# Nanobody edits against a recombinase

The target was a recombinase, possibly a single domain of it, with this sequence: MGRSIPVKIGQKEFASKQKARGYYMDQRPDVKAVGIISEGDYFEELKELFTLYCDSCPGWELNGHLIKHFTVQNEPRFTNGRWVSHPCYKVQLSNGELRPFSVEKAIDAIVKAAAADQQK

The starting binder was a nanobody of 120 residues: QVQLQESGGGLVQAGGSLRLSCAASGSTSSIFLMDWDRQAPGKQRELVATIARGGITNYADSVKGRFTISRDNAKNTVYLQMNSLKPEDTAVYYCNARAKHYGGETEHYWGQGTQVTVSS

Backbone model:
């Protein structure tokens, strides 16, 4: 069990990475239920998270493509010897790509990039 | 059991505004999604706007930027603010609640509808 260290994701500040993950992950059922989100406060929050992720993670560059909307869809995962359905955030880009992404990996990449910048 | 009562419909000139209300009563804690649908004479009912319990929204393309769905959880009431109305928006507007009980199937509850008429 590590110490709880505050993290900042764009304009939002969280008491820990765990709190940040919970904030986004707990909203998956609502996003899935409404279908897609393409406007409003939570859309802008996801857009900020994903944009920061893309800026922080080599190989995830947006390359000038625009974020059109977000959705949550089930993805099959092979876990502990069986297939389970896992709700996953996906982003629709202007180039037609529907890209799944991990909130946990996004937060980790953003935090890591911010720490590296401060060291220099 | 969920009961829904719509109000706020009426006659308005093109370019005008109306605000619809949908008051829910009964077993409202089981509701996870509230919709506004509309049906013009001789046409199929279509989804207009959706709001989840947590406030996330989705809209039909034909109303984006003009209509806003919102909720007041203390009053168990959902609103549809309709701006820049067009004759094509003329329809009976229905409130729909989607509810789930004990891991069961989704149930739909409908109001009786409120007429919106937009004149040229």
């Amino acid at each position: 069990m590590g110490r709880s260290i505050p993290v900042k994701i764009g304009q939002k500040e969280f008491a820990s990475k765990q709190k940040a993950r919970g904030y986004y992950m707990d909203q998956r059922p609502d996003v899935k239920a409404v279908g897609i989100i393409s406007e409003g406060d939570y859309f802008e929050e996801l857009k900020e998270l994903f944009t920061l992720y893309c800026d922080s993670c080599p190989g995830w560059e947006l390359n000038g493509h625009l974020i059109k909307h977000f959705t949550v869809q089930n993805e099959p995962r092979f876990t502990n010897g069986r297939w389970v359905s896992h709700p996953c955030y996906k982003v629709q880009l202007s180039n037609g790509e529907l890209r799944p992404f991990s909130v946990e990996k996004a937060i980790d990449a953003i935090v890591k990039a911010a720490a590296a910048d401060q060291q220099k | 059991q969920v009961q829904l009562q719509e109000s706020g419909g009426g006659l308005v000139q093109a370019g005008g505004s109306l605000r619809l209300s949908c008051a829910a009563s009964g077993s409202t804690s089981s509701i996870f999604l509230m919709d506004w649908d509309r049906q013009a004479p001789g046409k199929q009912r279509e989804l207009v706007a959706t709001i989840a319990r947590g406030g996330i929204t989705n809209y039909a393309d034909s109303v984006k930027g003009r209509f806003t769905i919102s909720r007041d959880n203390a009053k168990n009431t959902v609103y549809l603010q309709m701006n820049s109305l067009k004759p094509e928006d003329t329809a009976v507007y229905y409130c729909n609640a989607r509810a789930k009980h004990y891991g069961g199937e989704t149930e739909h509850y409908w109001g009786q509808g409120t007429q919106v008429t937009v004149s040229s």

The site on the target combined helical residues (Gln27, Asp30, Val31, Ala33, Val34 and Tyr42) with a loop running from Ile36 to Gly40, placing greasy side chains beside acidic ones. Numbering is sequential along each chain, with no antibody scheme applied. All structures and binding outcomes here were computed, not measured. Each round made one edit to the parent, the best design up to that point. The first parent, the starting nanobody, could not be placed reliably on the target.

Round 1. With Ile56→Ser in the binder's CDR2, predicted binding ended up worse. The edit exchanged a branched hydrocarbon for a small hydroxyl-bearing side chain. Neither version had a dependable position on the target, so no particular contact could be blamed.

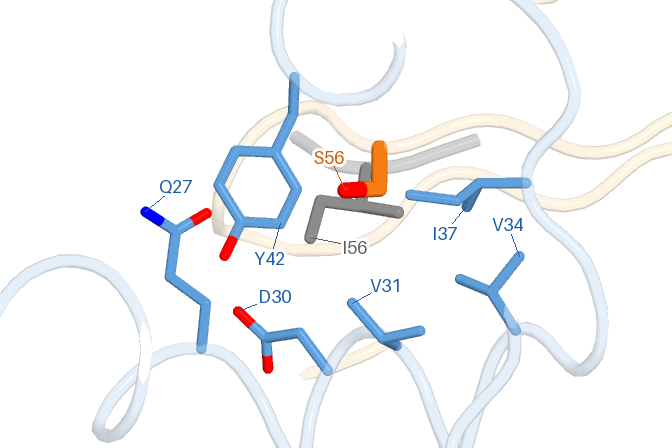
Ile56→Ser near target Gln27, Asp30, Val31, Val34 and Tyr42, with the old side chain gray, the new one orange and target residues blue. Only one of the repeated predictions is pictured each time, with dashes for its possible hydrogen bonds; the text counts only contacts that most of the models share.

Round 2. Ala52→Tyr, also in CDR2, gave a binder predicted to bind more weakly than the parent. A methyl group became a large aromatic ring, which needs much more room. The placement was uncertain before and after, leaving the cause open.

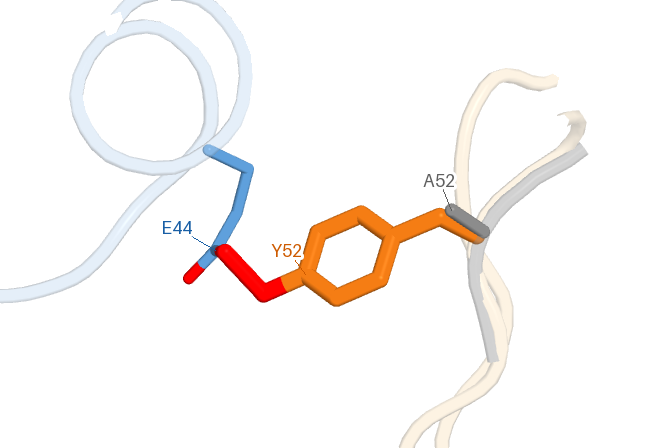
Ala52→Tyr with target Glu44, the old binder overlaid on the new pose.

Round 3. The binder with Thr57→Asn in CDR2 roughly matched the parent in predicted binding. The model now settled on a pose, in which Asn57 only grazed target Val34, Ile37 and Glu39. Those faint contacts brought no clear advantage, and the edit was not kept.

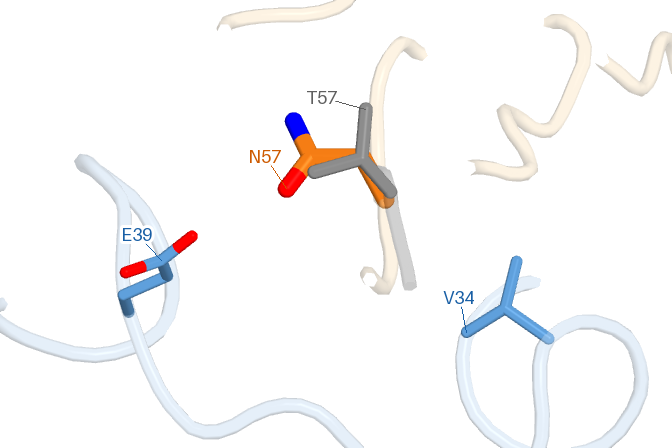
Thr57→Asn beside target Val34 and Glu39.

Round 4. Compared with the parent, the Ile56→Ala variant ranked lower for predicted binding, and its pose remained unresolved. Alanine, unlike serine, adds no polar group, so the two results together hinted that the size of isoleucine mattered.

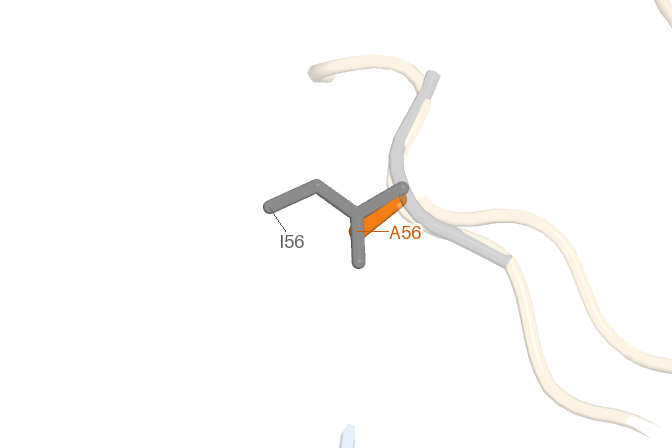
Ile56→Ala, the old binder overlaid on the new pose, with no target residue near enough to draw.

Round 5. The effect of Leu33→Arg, in the binder's CDR1, was a reduction in predicted binding. A long, positively charged side chain replaced a hydrophobic one. Although the site carried acidic residues, no trustworthy pose emerged, and there were no contacts to explain the drop.

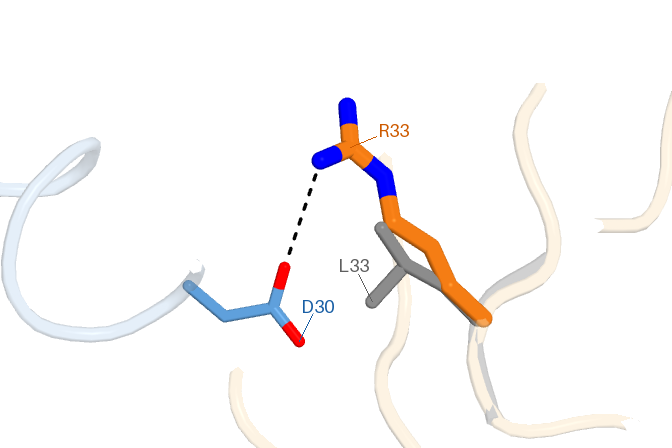
Leu33→Arg with target Asp30, the old binder overlaid on the new pose.

Round 6. Under Ala52→Arg, modelled binding was worse, and the binder still lacked a reliable placement. Arginine and tyrosine differ in chemistry but are both far larger than alanine, which suggested that position 52 had little room.

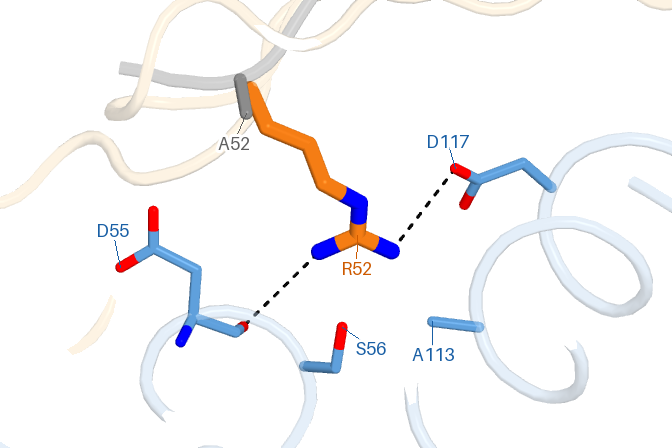
Ala52→Arg with target Asp55, Ser56, Ala113 and Asp117, the old binder overlaid on the new pose.

Round 7. With Thr57→Ser, predicted binding ended up better, and this design became the parent. Removing a methyl group produced a credible pose, yet Ser57 merely brushed target Val34, Ile36 and Ile37. The firmer contacts came from its neighbors, Ile56 and Asn58. Serine may have helped CDR2 settle, but its own contacts did not explain the gain.

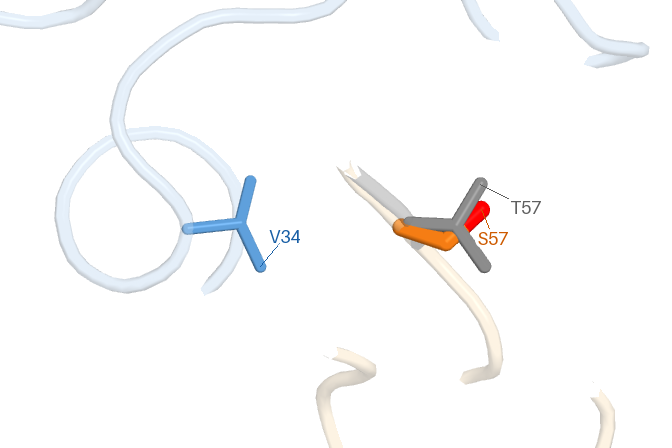
Thr57→Ser beside target Val34.

Round 8. Asn58→Gln in CDR2 gave a binder expected to bind more weakly than the parent. Asn58 had rested against target Val34 and Ile36 and hydrogen-bonded to their backbone. The longer glutamine kept the Val34 contact but bonded to Ser38 instead. Binder Gly54 gained a backbone hydrogen bond to Asp30 and framework Lys64 met Glu39, while Ile56 lost Asp30 and Val34. In this parent, the new contacts apparently did not repay those given up.

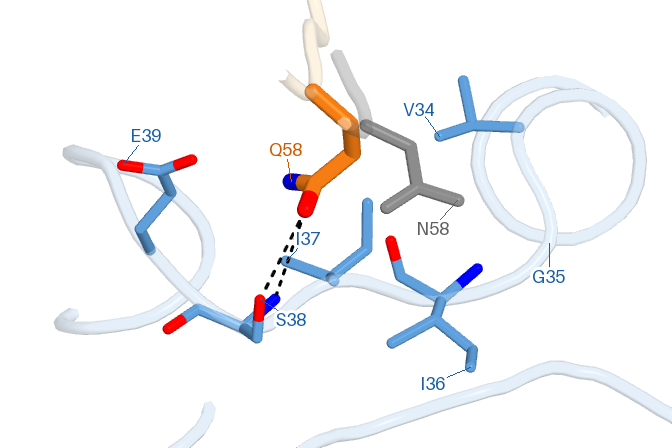
Asn58→Gln along target residues Val34 to Glu39.

Round 9. The binder with Leu33→Phe underperformed the parent in the predictions. Leu33 had lain against target Ala33, and with phenylalanine the pose became uncertain. Since both a charged chain and a hydrophobic ring had fared worse here, leucine's moderate size and shape probably mattered.

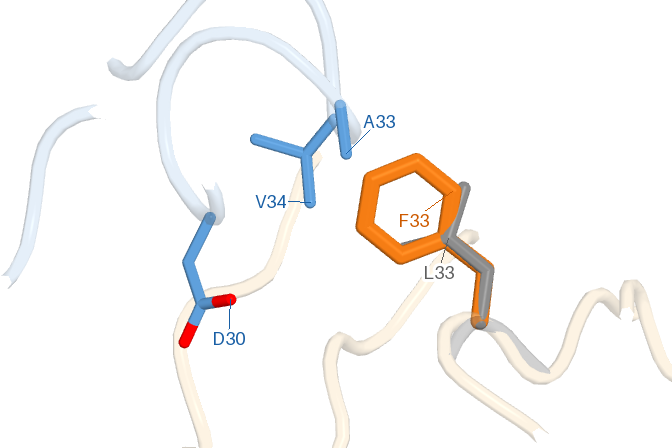
Leu33→Phe with target Asp30, Ala33 and Val34, the variant overlaid on the earlier pose.

Round 10. Against the parent, the Asn58→Ile variant ranked lower for predicted binding and could no longer be placed with confidence. Isoleucine might seem a natural partner for target Val34 and Ile36, but its side chain cannot hydrogen-bond to their backbone as the amide of Asn58 had. That loss was a plausible cause.

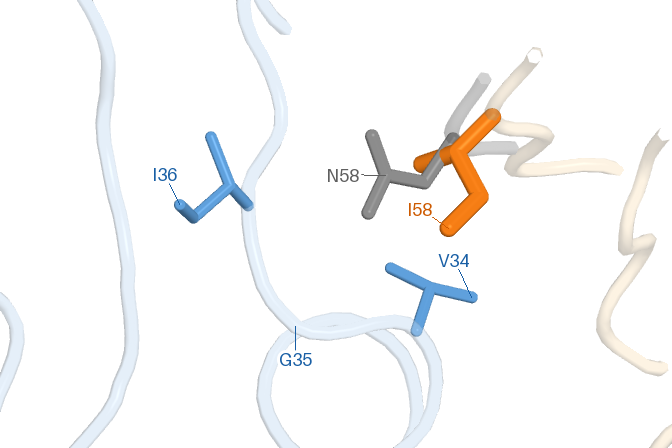
Asn58→Ile beside target Val34, Gly35 and Ile36.

Round 11. The effect of Ile56→Glu was a large reduction in predicted binding, and the defined pose disappeared. Ile56 had nestled among target Asp30, Val31, Val34 and Tyr42. Glutamate would bring a negative charge to that largely hydrophobic patch, right beside an aspartate. Together with serine and alanine, it pointed to a need for a sizeable nonpolar side chain.

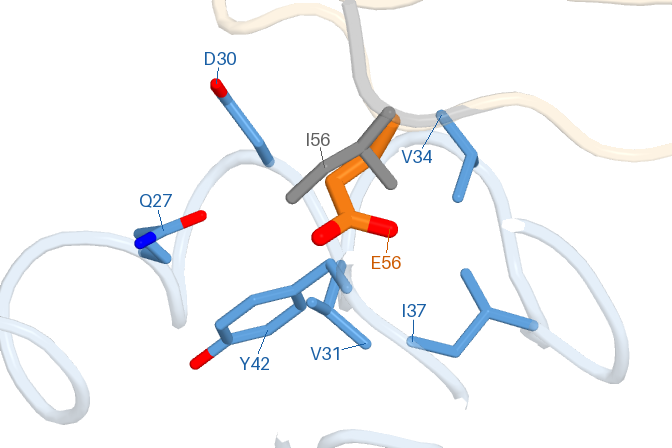
Ile56→Glu with target Asp30, Val31, Val34 and Tyr42, the variant overlaid on the earlier pose.

Round 12. Under Gly54→Leu in CDR2, modelled binding was far worse. Gly54 had made only glancing contact with target Asp30, yet the leucine variant had no dependable pose. Glycine allows close approach and backbone angles that other residues resist, and either property could have been needed here.

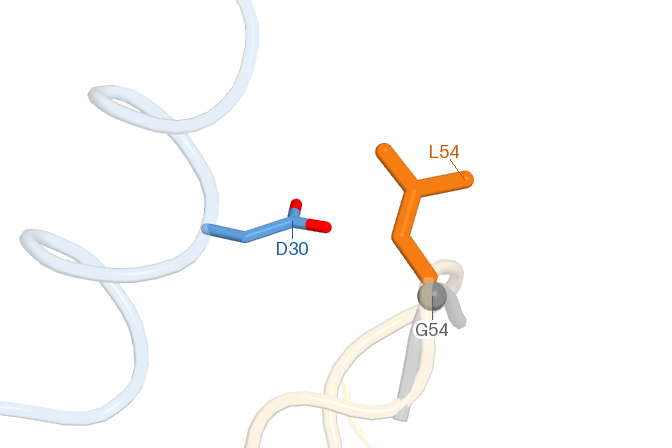
Gly54→Leu beside target Asp30.

Round 13. With Tyr59→Gly in CDR2, predicted binding ended up better, and the edit was carried forward. The tyrosine had leaned on target Glu39, which glycine scarcely reached, so the gain probably arose elsewhere. Binder Leu33 met Val34, Ile56 met Gln27, and the Gly54 backbone hydrogen-bonded to Asp30. Meanwhile Ile56 and Asn58 both let go of Val34, including the bond from Asn58 to its backbone. Removing the ring seemed to let the binder reseat itself.

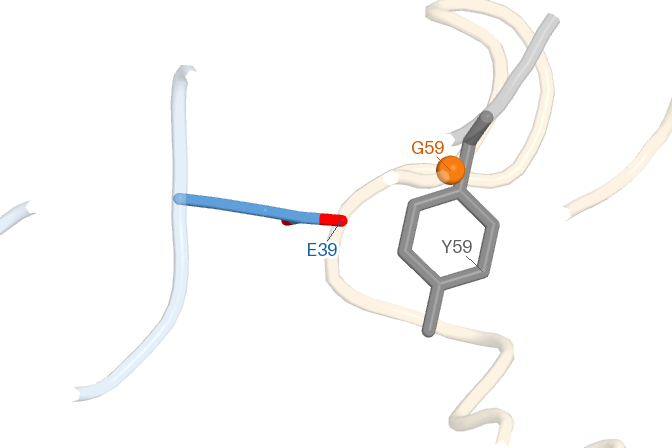
Tyr59→Gly beside target Glu39.

Round 14. Asn58→Gln, made this time alongside Gly59, gave a binder predicted to bind more strongly, and it became the parent. Asn58 had contacted target Ile36 and hydrogen-bonded to its backbone and to Ser38. Gln58 lay along Ile36, Ile37 and Glu39, bonding to both the backbone and side chain of Ser38. The binder's Gly59 backbone also bonded to Glu39, although Ile56 lost Asp30 and Val31. The parents in rounds 8 and 14 differed only at position 59, so the opposite outcomes depended on that neighbor. Glycine presumably let the longer amide fit along the loop.

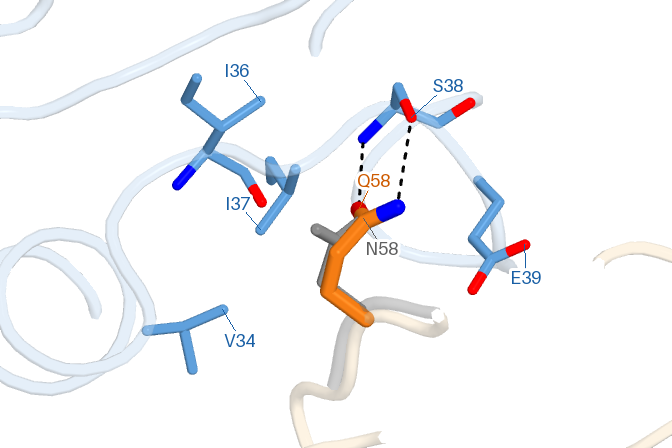
Asn58→Gln with target Val34 and Ile36 to Glu39.

Round 15. The binder with Ser57→Tyr outperformed the parent in predicted binding and replaced it. Ser57, by now at the edge of target Glu39, had hardly engaged it. Tyrosine rested against both Glu39 and Gly40, and binder Gln58 gained a hydrogen bond to Glu39. A flat ring can lie close over a glycine, so the added coverage likely helped in this pose, whatever had favored serine earlier.

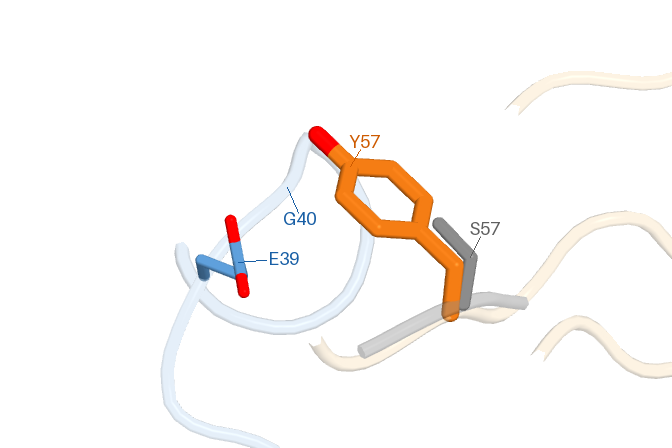
Ser57→Tyr beside target Glu39 and Gly40.

Round 16. Against this parent, the Ala52→Arg variant ranked far lower for predicted binding. Ala52 had sat against target Asp30, so a salt bridge might have seemed possible, but the model lost its confident placement. As in rounds 2 and 6, the likeliest reading was that a large side chain did not fit.

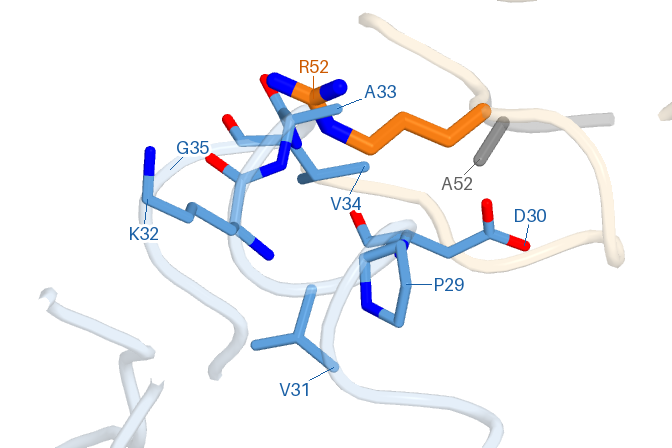
Ala52→Arg with target residues Pro29 to Gly35, the variant overlaid on the earlier pose.

Round 17. The effect of Arg53→Tyr in CDR2 was a steep fall in predicted binding, with no reliable pose remaining. Arg53 had made no consistent contact with the target, so contacts did not explain this. It may have supported the loop's shape or offered a favorable charge near target Asp30.

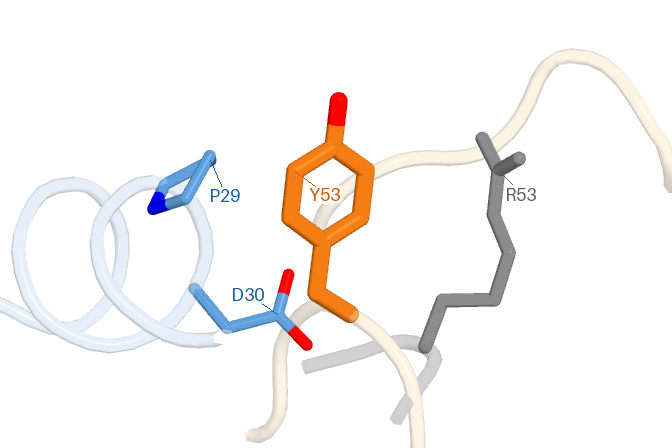
Arg53→Tyr with target Pro29 and Asp30, the variant overlaid on the earlier pose.

Round 18. Under Gln58→Leu, modelled binding was far worse. Leucine touched target Val34 and Ile36 but gave up glutamine's hydrogen bonds to Ser38 and Glu39, along with the Ile37 contact. Binder Ile56 regained Val34 while Thr50 lost it. As with isoleucine in round 10, hydrophobic contact apparently could not replace an amide's bonds to the loop.

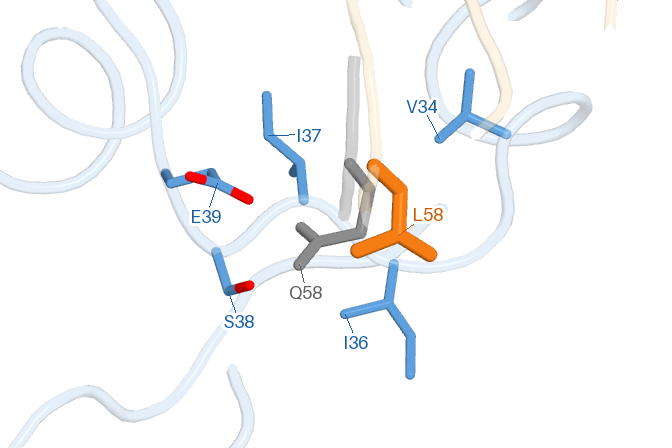
Gln58→Leu with target Val34 and Ile36 to Glu39.

The best design overall came from round 15 and carried Tyr57, Gln58 and Gly59 in place of the original threonine, asparagine and tyrosine. It had a confidently modelled interface and was predicted to bind far better than the start. Its sequence was: QVQLQESGGGLVQAGGSLRLSCAASGSTSSIFLMDWDRQAPGKQRELVATIARGGIYQGADSVKGRFTISRDNAKNTVYLQMNSLKPEDTAVYYCNARAKHYGGETEHYWGQGTQVTVSS

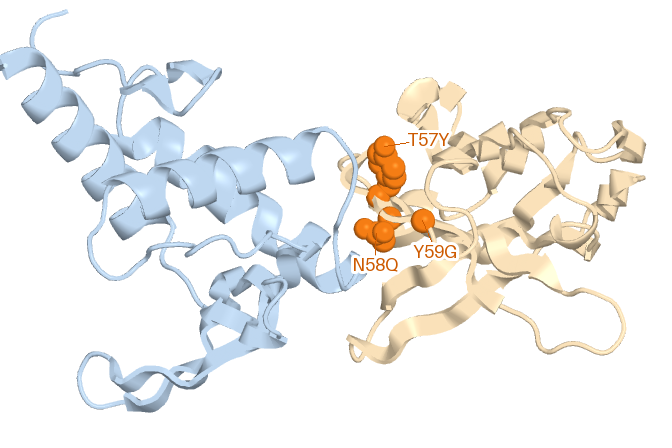
The whole final complex, with the target pale blue, the binder pale orange and side chains that differ from the start as orange spheres.

The predictions favored a binder that engaged both parts of the site, mainly through CDR2. On the target's loop, they favored an amide at binder position 58, specifically glutamine once position 59 was glycine, to hydrogen-bond with Ser38 and Glu39 while lying along Ile36 and Ile37. Around it, Tyr57 covered Glu39 and Gly40, the Gly59 backbone bonded to Glu39, and framework Lys64 bonded to Ser38 and rested against Glu39.

On the helical part, they favored nonpolar contact and a close fit. Binder Ile56 met target Gln27 and Tyr42, and Leu33 covered Ala33 and Val34, flanked by Phe32 and Thr50, which were never varied. The small Ala52 and Gly54 lay against target Asp30, the glycine bonding through its backbone. Arg53 appeared worth keeping despite its lack of steady contact.

The predictions argued against bulk at binder positions 52 and 54, small or acidic residues at 56, arginine or phenylalanine at 33, and purely hydrophobic side chains at 58. Adding arginine at 33 or 52 never helped, even with target Asp30 nearby, so fit seemed to matter more than opposite charge alone.